Designing a minibinder against a CHY-type domain-containing protein from Micrococcales

The target sequence was: MRDAPLDSHGIRVHGLPIDAETRCVHWNGPSDVVAIRFHCCDRFYPCHDCHEAVADHPSEVWDADEREVHALLCGACGATHAIETYLGVESCPACGAAFNPGCRLHRHLYFG

The starting minibinder was: QEILFKFYIYMYRKKGDKRKLGFSVESKDGNLRKFEFEVPKEIAIEIYKFLKKKFLGRELTEEEVERIIEEIKNIFGIDYKEYEEKPKQ

In silico complex, binder last:
């Protein structure tokens, strides 16, 4: 697949996003408003499937000692959050938008 | 009946030439199995290419998951560590 980036609140989101709140072809429900910055390429993607669809390299997991890094983008408001903040919440601490709770099973794909 | 799994590939960074390649499979019930291979970087990349070329975008049966794991062991001559997580609810 070819990369089809969109801007979310001035931040470029790569992969296959379909709107400015970082919903993508893989995850496009009301609460699918999160994009993750990947260490391997320093780019935000809406999900792991988006990264795998367009990238020619394996995704790299953030180490457990890197949880201060702002690798989480809330597509609803454009705020970025530290990994440790994201892992401790169910909604955006800046705007209150709900995060999809189903993402809990996929955290190992992004964060160590 | 037949349980289908979606699979994911990811990489942990390590110091030096070693890498830890992760391969996880997730059922619709939320059952998650993780397989981890600690290997030289070039071998991790070859395992990644093998998996991506052969299985990207497919749901897998349990038999297919077991066959994939056996193929990696046989082709690359390596062992793995396996972890299983059940849904918390």
């Amino acid at each position: 697949m070819r990369d089809a980036p969109l801007d979310s609140h001035g931040i470029r989101v790569h992969g296959l996003p379909i709107d400015a709140e970082t919903r993508c072809v893989h995850w496009n429900g009301p609460s699918d408003v999160v994009a993750i910055r990947f260490h391997c390429c320093d780019r935000f993607y809406p999900c792991h499937d988006c990264h795998e669809a367009v990238a020619d390299h394996p995704s790299e997991v953030w180490d457990a000692d890197e949880r201060e890094v702002h690798a989480l983008l809330c597509g609803a408001c454009g705020a970025t959050h530290a990994i440790e903040t994201y892992l401790g919440v169910e909604s955006c601490p800046a705007c209150g938008a709900a995060f999809n709770p189903g993402c809990r099973l996929h955290r190992h794909l992004y964060f160590g | 009946q037949e349980i289908l799994f979606k699979f994911y590939i990811y990489m942990y960074r390590k110091k030096g030439d070693k890498r830890k390649l992760g391969f996880s499979v997730e059922s619709k019930d939320g059952n998650l199995r993780k397989f981890e291979f600690e290997v030289p970087k070039e071998i991790a990349i070859e395992i990644y290419k093998f998996l991506k070329k052969k299985f990207l975008g497919r749901e897998l049966t349990e038999e297919e998951v077991e066959r994939i794991i056996e193929e990696i062991k046989n082709i690359f001559g390596i062992d793995y560590k396996e972890y299983e997580e059940k849904p918390k609810q």

Every structure and binding outcome here came from prediction, and nothing was measured.

The first mutant was Met11Thr, in the binder's first strand. Met11 lay against the target's Pro58 and paired its backbone with Ser59 and Val61. Introduced into the starting design, the replacement produced a predicted gain in binding. Thr11 kept the pairing and added a hydrogen bond to the Ser59 backbone, so a short, strand-favoring side chain with a hydroxyl probably suited this spot. This mutant became the template, the best design so far, on which further replacements were made.

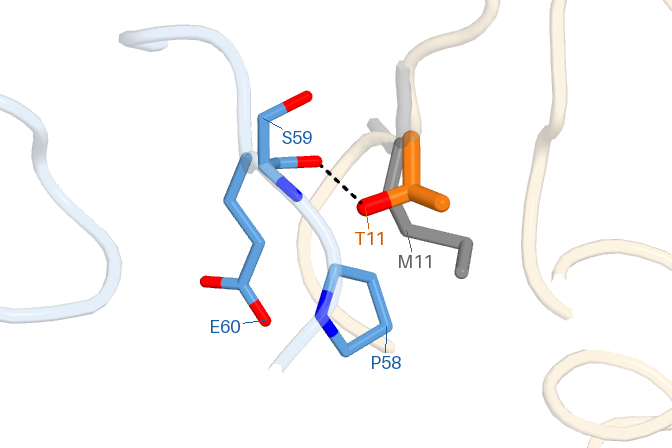
Met11Thr beside the target's Pro58, Ser59 and Glu60, with the old side chain gray, the new one orange and target residues blue. Dashes in these pictures mark polar contacts in a single prediction; the text follows the consensus of the predictions, so the two can differ.

Phe23Ile changed a second-strand residue that had no steady contact with the target. Predicted affinity turned out lower, and we kept the template. Ile23 made no steady contact either, so the effect was presumably indirect, perhaps through the binder's own packing.

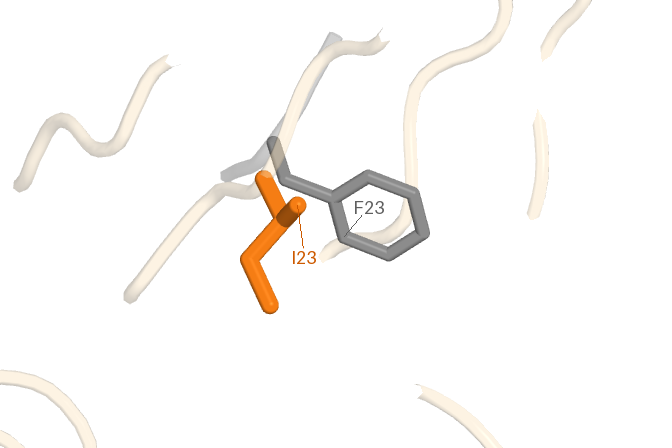
Phe23Ile, with no target residue near enough to be drawn.

Arg13His came next, in the first strand. Arg13 leaned on and hydrogen-bonded to the target's His39, and formed salt bridges with Asp63 and Glu66. So edited, the binder was expected to bind about as strongly, and the template stayed. His13 retained only the packing against His39, which suggested that those salt bridges contributed little overall.

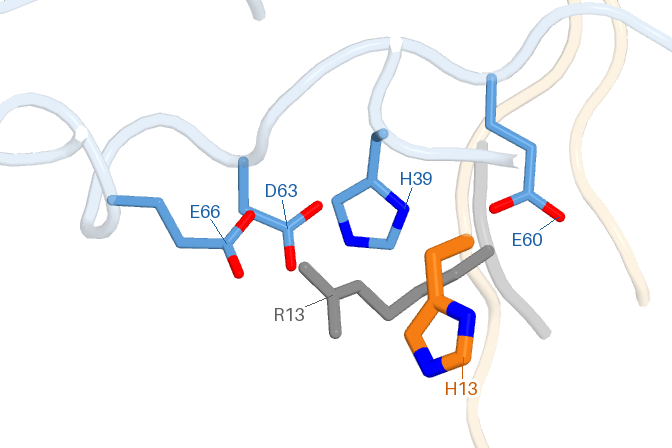
Arg13His with the target's His39, Glu60, Asp63 and Glu66.

Tyr8His altered a first-strand ring that hydrogen-bonded to the target's His106 and rested against His106 and Leu109. Introduced into the template, it produced a predicted loss in binding and was dropped. His8 still touched Leu109 but exchanged His106 for the target's His48, Asp49 and Glu52, while the binder's Tyr48 and Lys52 lost their bonds to Glu52. The longer reach of tyrosine apparently served better.

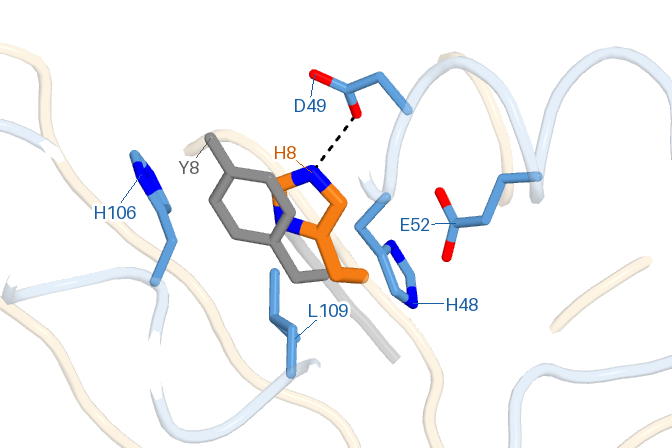
Tyr8His among the target's His48, Asp49, Glu52, His106 and Leu109.

Ser24Thr added a methyl group to a second-strand residue that touched and hydrogen-bonded to the target's His108. Computed affinity turned out lower, so serine stayed. Thr24 kept both interactions, but the binder's Leu32 lost contact with His108. The methyl may have crowded the residues around that ring.

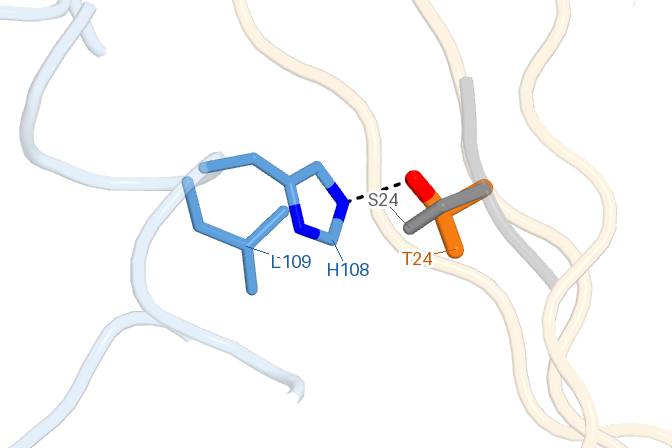
Ser24Thr next to the target's His108 and Leu109.

Lys6Asn + Thr11Asn + Tyr12Met all fell in the first strand. Lys6 formed a salt bridge with the target's Asp49, Thr11 bonded to the backbone of Ser59 and Val61, and Tyr12 lay against Val61. With these replacements, the binder was predicted to bind far less strongly, and we set them aside. The model could not place it reliably, leaving no contacts to interpret. Losing the charge or weakening the strand with asparagine were both plausible causes.

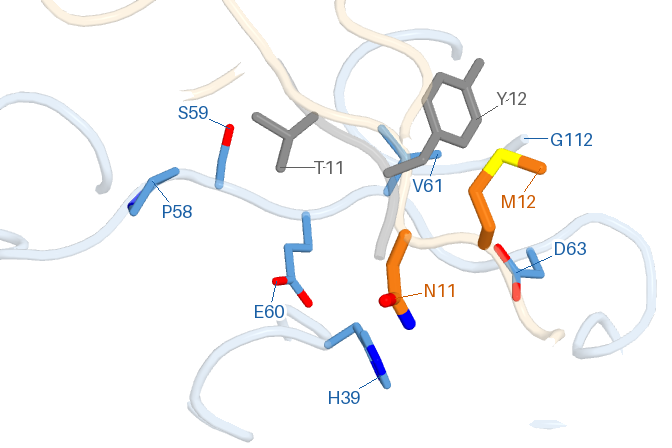
Thr11Asn and Tyr12Met, laid onto the template's pose, near the target's Pro58, Ser59, Glu60 and Val61.

Arg19Tyr + Glu26Ile + Tyr48Trp + Pro87Phe ranged more widely. In the second strand, Arg19 formed a salt bridge with the target's Glu60, and Glu26 touched Leu105 and hydrogen-bonded to His106. Tyr48, in the first helix, met the target's Glu52, Pro58 and Ser59, while Pro87, in the third, had no steady partner. Together, the replacements produced a predicted gain in binding and gave us a new template.

Tyr19 hydrogen-bonded to the target's Glu60, Ile26 nestled against Leu105 and His106, and Phe87 reached Leu105. Trp48 kept a hydrogen bond to Glu52 and spread across Asp56, His57 and Pro58. Added nonpolar contact probably helped, although this mutant alone could not apportion the credit.

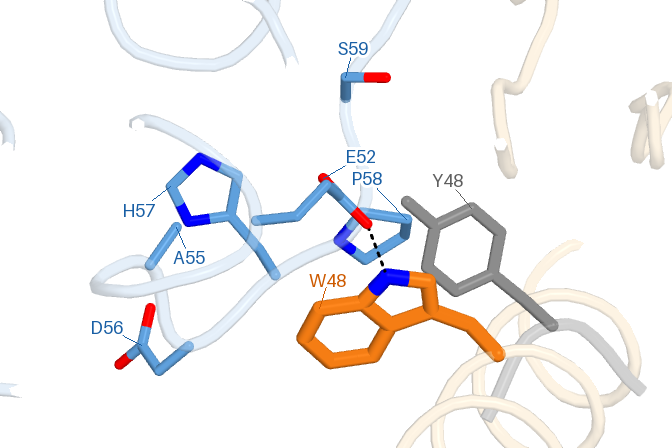
Tyr48Trp against the target's Glu52, Asp56, His57 and Pro58.

Thr11Met + Lys34Ile + Trp48Tyr restored two original residues and changed one in the third strand. Thr11 bonded to the target's Ser59 and Val61, Lys34 lay against His108, and Trp48 covered Asp56 through Pro58. Predicted affinity turned out lower, and the template stood. Ile34 still touched His108, but Met11 lacked the extra bond to Ser59, and Tyr48 gave up Asp56 and His57. Either reversal could have contributed.

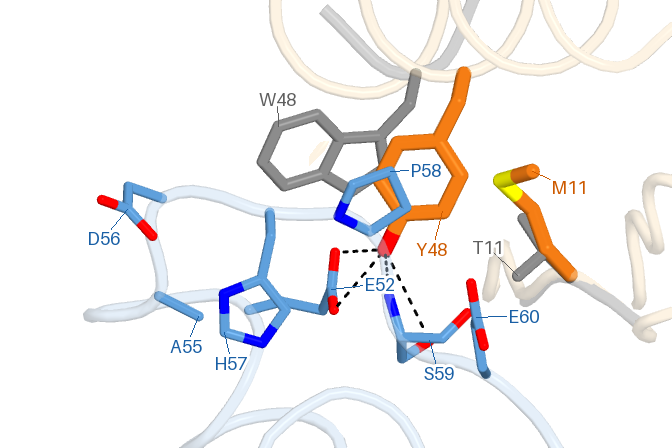
Thr11Met and Trp48Tyr along the target's Glu52 and Ala55 through Glu60.

In Lys6Tyr + Tyr10Glu + Lys52Arg, the outgoing Lys6 paired with the target's Asp49, and Tyr10, also in the first strand, sat against Val61, His108 and Leu109. Lys52, in the first helix, bonded to the backbone of the target's Glu52. This mutant was expected to bind far less strongly and was discarded. Tyr6 traded the salt bridge for contact with His106, Arg52 added backbone bonds to Ala53 and Ala55, and Glu10 only grazed Val61. A carboxylate in place of a ring on that largely nonpolar patch was a likely cost, though not isolated.

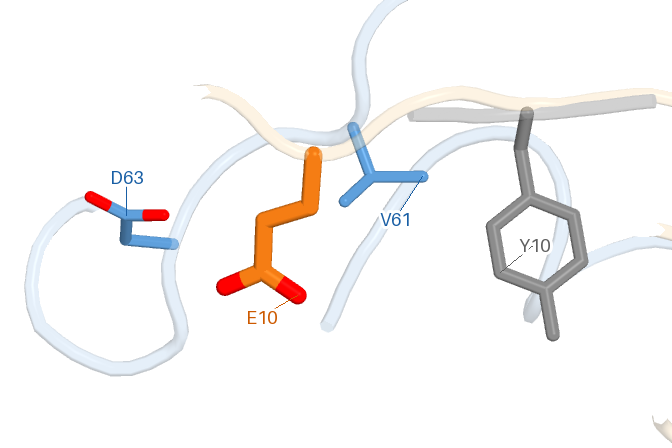
Tyr10Glu near the target's Val61 and Asp63, with the old binder laid onto the new pose.

Trp48Tyr was then made alone, removing the indole that bonded to the target's Glu52 and covered Asp56, His57 and Pro58. Introduced into the template, it produced a predicted loss in binding, so tryptophan remained. Tyr48 kept the Glu52 bond and still met His57 and Pro58, but lost Asp56, and the binder's Ile45 came away from Pro58. The broader ring seemed to fit this target loop better.

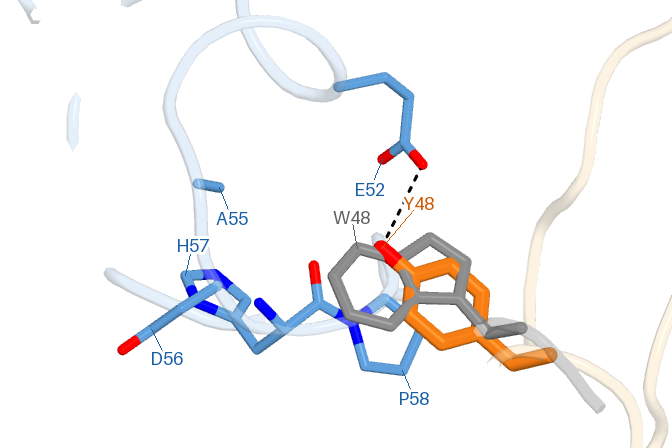
Trp48Tyr with the target's Glu52, Asp56, His57 and Pro58.

Lys6Leu + Ile26Pro + Lys52Arg changed residues that respectively met the target's Asp49, its Leu105 and His106, and its Glu52 backbone. Modelled affinity turned out far lower, and none was kept. Arg52 preserved the backbone bond, but Leu6 found no steady partner and Pro26 just brushed Leu105. Proline lacks a backbone amide hydrogen and may have distorted the strand, compounding the lost salt bridge.

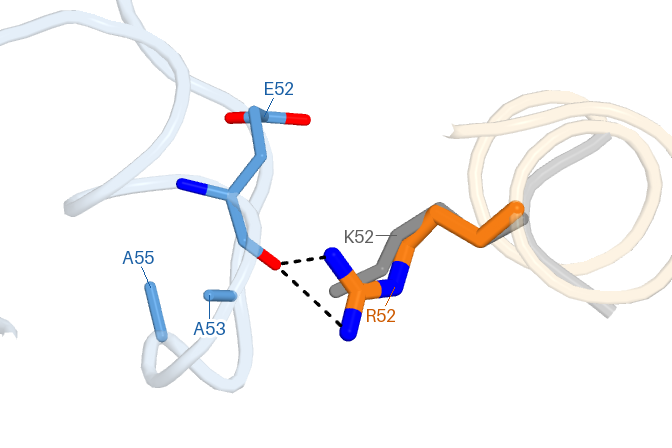
Lys52Arg beside the target's Glu52, Ala53 and Ala55.

Next was Tyr12Lys + Gly30Glu + Val65Ile. Tyr12 rested on the target's Val61, Gly30 in the third strand scarcely reached Leu105, and Val65 in the second helix had no steady target contact. So edited, the binder was predicted to bind more strongly, and it became the template. Lys12 held on to Val61, Glu30 settled against Leu105, and Ile65 still had no target partner. The binder's Arg13 regained the target's His39, while Phe87 left Leu105. A side chain at position 30, or positive charge near the target's acidic loop, might have helped, but neither was tested alone.

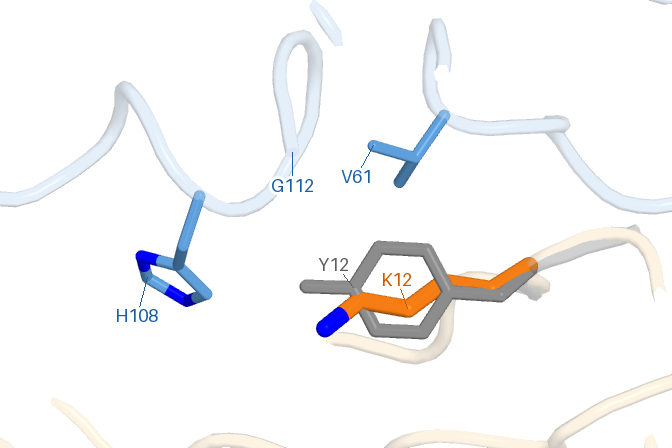
Tyr12Lys near the target's Val61, His108 and Gly112.

Ile26Trp enlarged the residue lying against the target's Leu105 and His106. Introduced into the template, it produced a large predicted loss in binding and was not retained. Trp26 touched His106 and His108 but left Leu105. The binder's Tyr8 lost its bond to His106, Glu30 lost Leu105, and Leu32 lost His108. The indole was probably too bulky for its neighbors to stay in place.

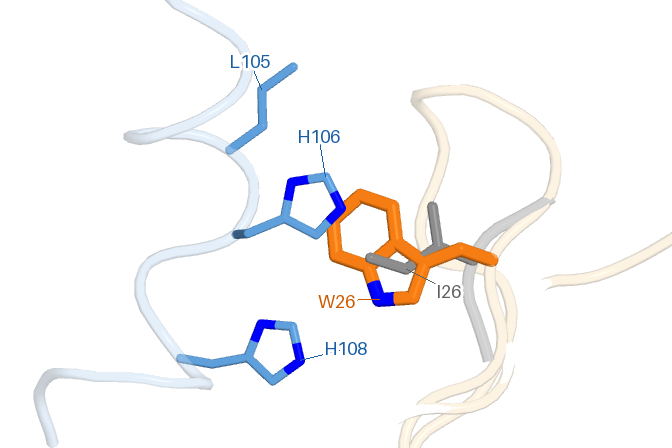
Ile26Trp among the target's Leu105, His106 and His108.

Ile26Phe + Lys34Ser + Trp48Leu followed. Ile26 met the target's Leu105 and His106, Lys34 met His108, and Trp48 met Glu52 and Asp56 through Pro58. Predicted affinity turned out far lower, leaving the template unchanged. No trustworthy bound structure emerged. Bulk at position 26 and loss of the indole at 48 were both suspects, given the single replacements, but we could not separate them from Ser34.

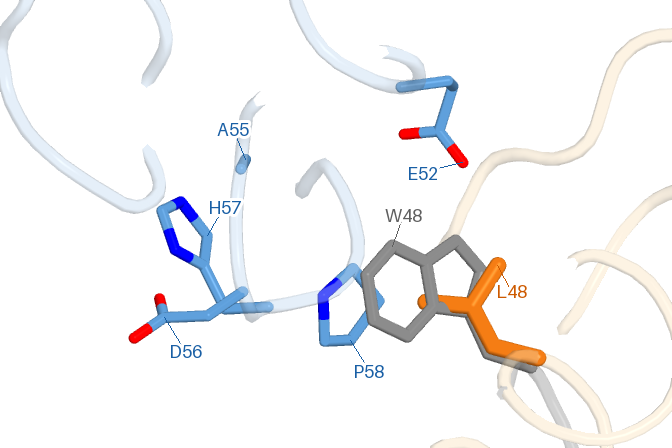
Trp48Leu with the target's Glu52, Asp56, His57 and Pro58.

Tyr10His changed the ring that spanned the target's Val61, His108 and Leu109. With this replacement, the binder was expected to bind far less strongly, so tyrosine stayed. His10 reached only Leu109, and the binder's Arg13 lost His39 and Val61. Like glutamate earlier, histidine seemed too small and polar to bridge the target's loop and helix.

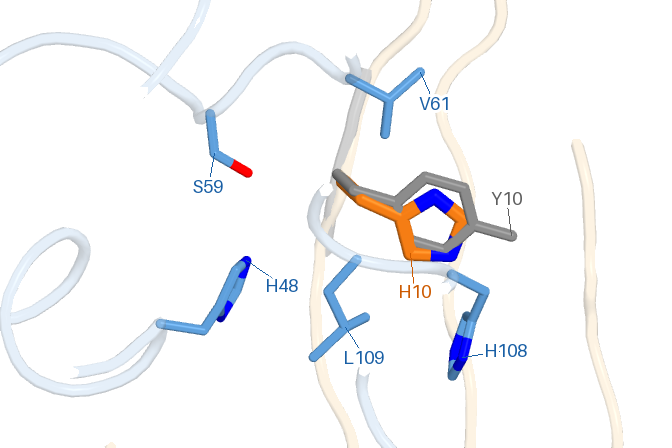
Tyr10His among the target's His48, Ser59, Val61, His108 and Leu109.

In Ile9Ala + Lys12Gln + Leu56Tyr, the outgoing Ile9 bonded through its backbone to the target's His48, Lys12 touched Val61, and Leu56, in a binder loop, lay against Glu52 and Ala53. The set produced a predicted loss in binding and was dropped. Ala9 and Gln12 kept their contacts and added hydrogen bonds to the target's Ser59 and Asp63, respectively. However, Tyr56 lost Ala53, and the binder's Arg13 and Tyr19 lost bonds to the acidic loop. These mixed changes pointed to no single cause.

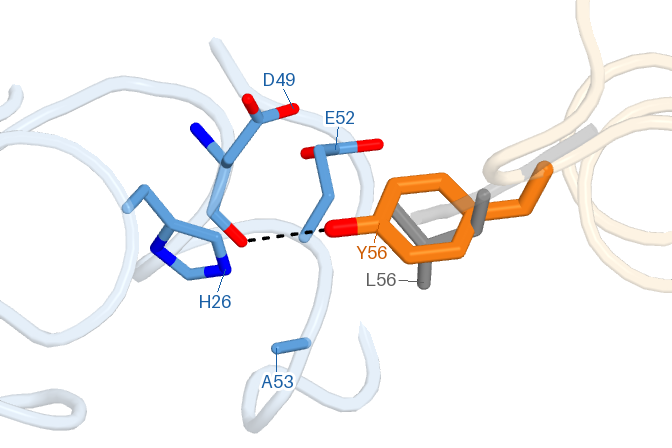
Leu56Tyr near the target's His26, Asp49, Glu52 and Ala53.

Ile26Met put a flexible, unbranched chain where isoleucine touched the target's Leu105 and His106. Computed affinity turned out lower, and isoleucine stayed. Met26 kept Leu105 but lost His106. Together with the tryptophan result, this suggested that compact shape mattered here as well as hydrophobicity.

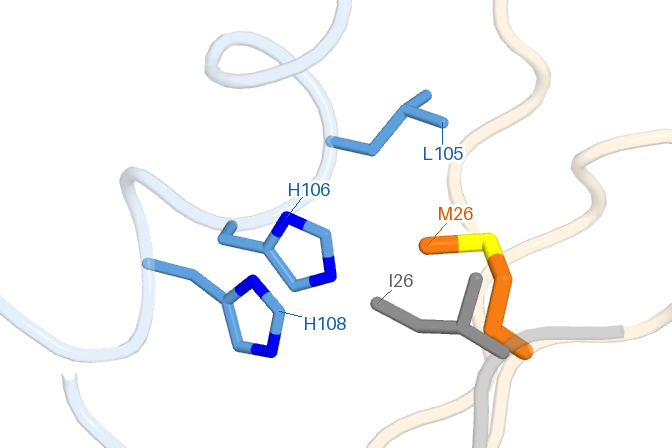
Ile26Met beside the target's Leu105, His106 and His108.

The best design overall therefore carried Met11Thr + Tyr12Lys + Arg19Tyr + Glu26Ile + Gly30Glu + Tyr48Trp + Val65Ile + Pro87Phe. It was predicted to bind far better than the starting design, with a confidently modelled interface.

Its sequence was: QEILFKFYIYTKRKKGDKYKLGFSVISKDENLRKFEFEVPKEIAIEIWKFLKKKFLGRELTEEEIERIIEEIKNIFGIDYKEYEEKFKQ

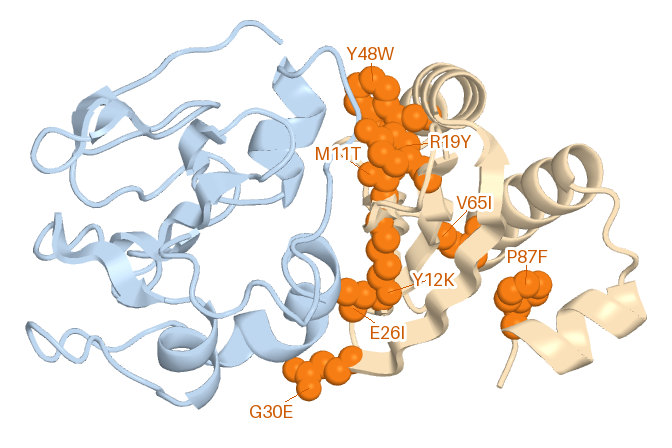
The final complex, with the target pale blue, the binder pale orange and side chains that differ from the start as orange spheres.

So what did this target want? The predictions favored a binder strand paired with the target's Ser59 and Val61, with threonine at binder position 11. They favored tyrosine at 8 to reach the target's His106, tyrosine at 10 to span Val61, His108 and Leu109, and tryptophan at 48 to cover Asp56 through Pro58 while bonding to Glu52. Against the target's Leu105, His106 and His108, they preferred compact side chains, isoleucine at 26 and serine at 24.

The binder's Lys6, paired with the target's Asp49, looked worth keeping, although it was only ever replaced in combination. The salt bridges of the binder's Arg13 seemed more dispensable. The predictions argued against smaller polar residues at binder positions 8 and 10, added bulk at 24, large or flexible side chains at 26, and assuming that a residue away from the target, such as Phe23, was free to change.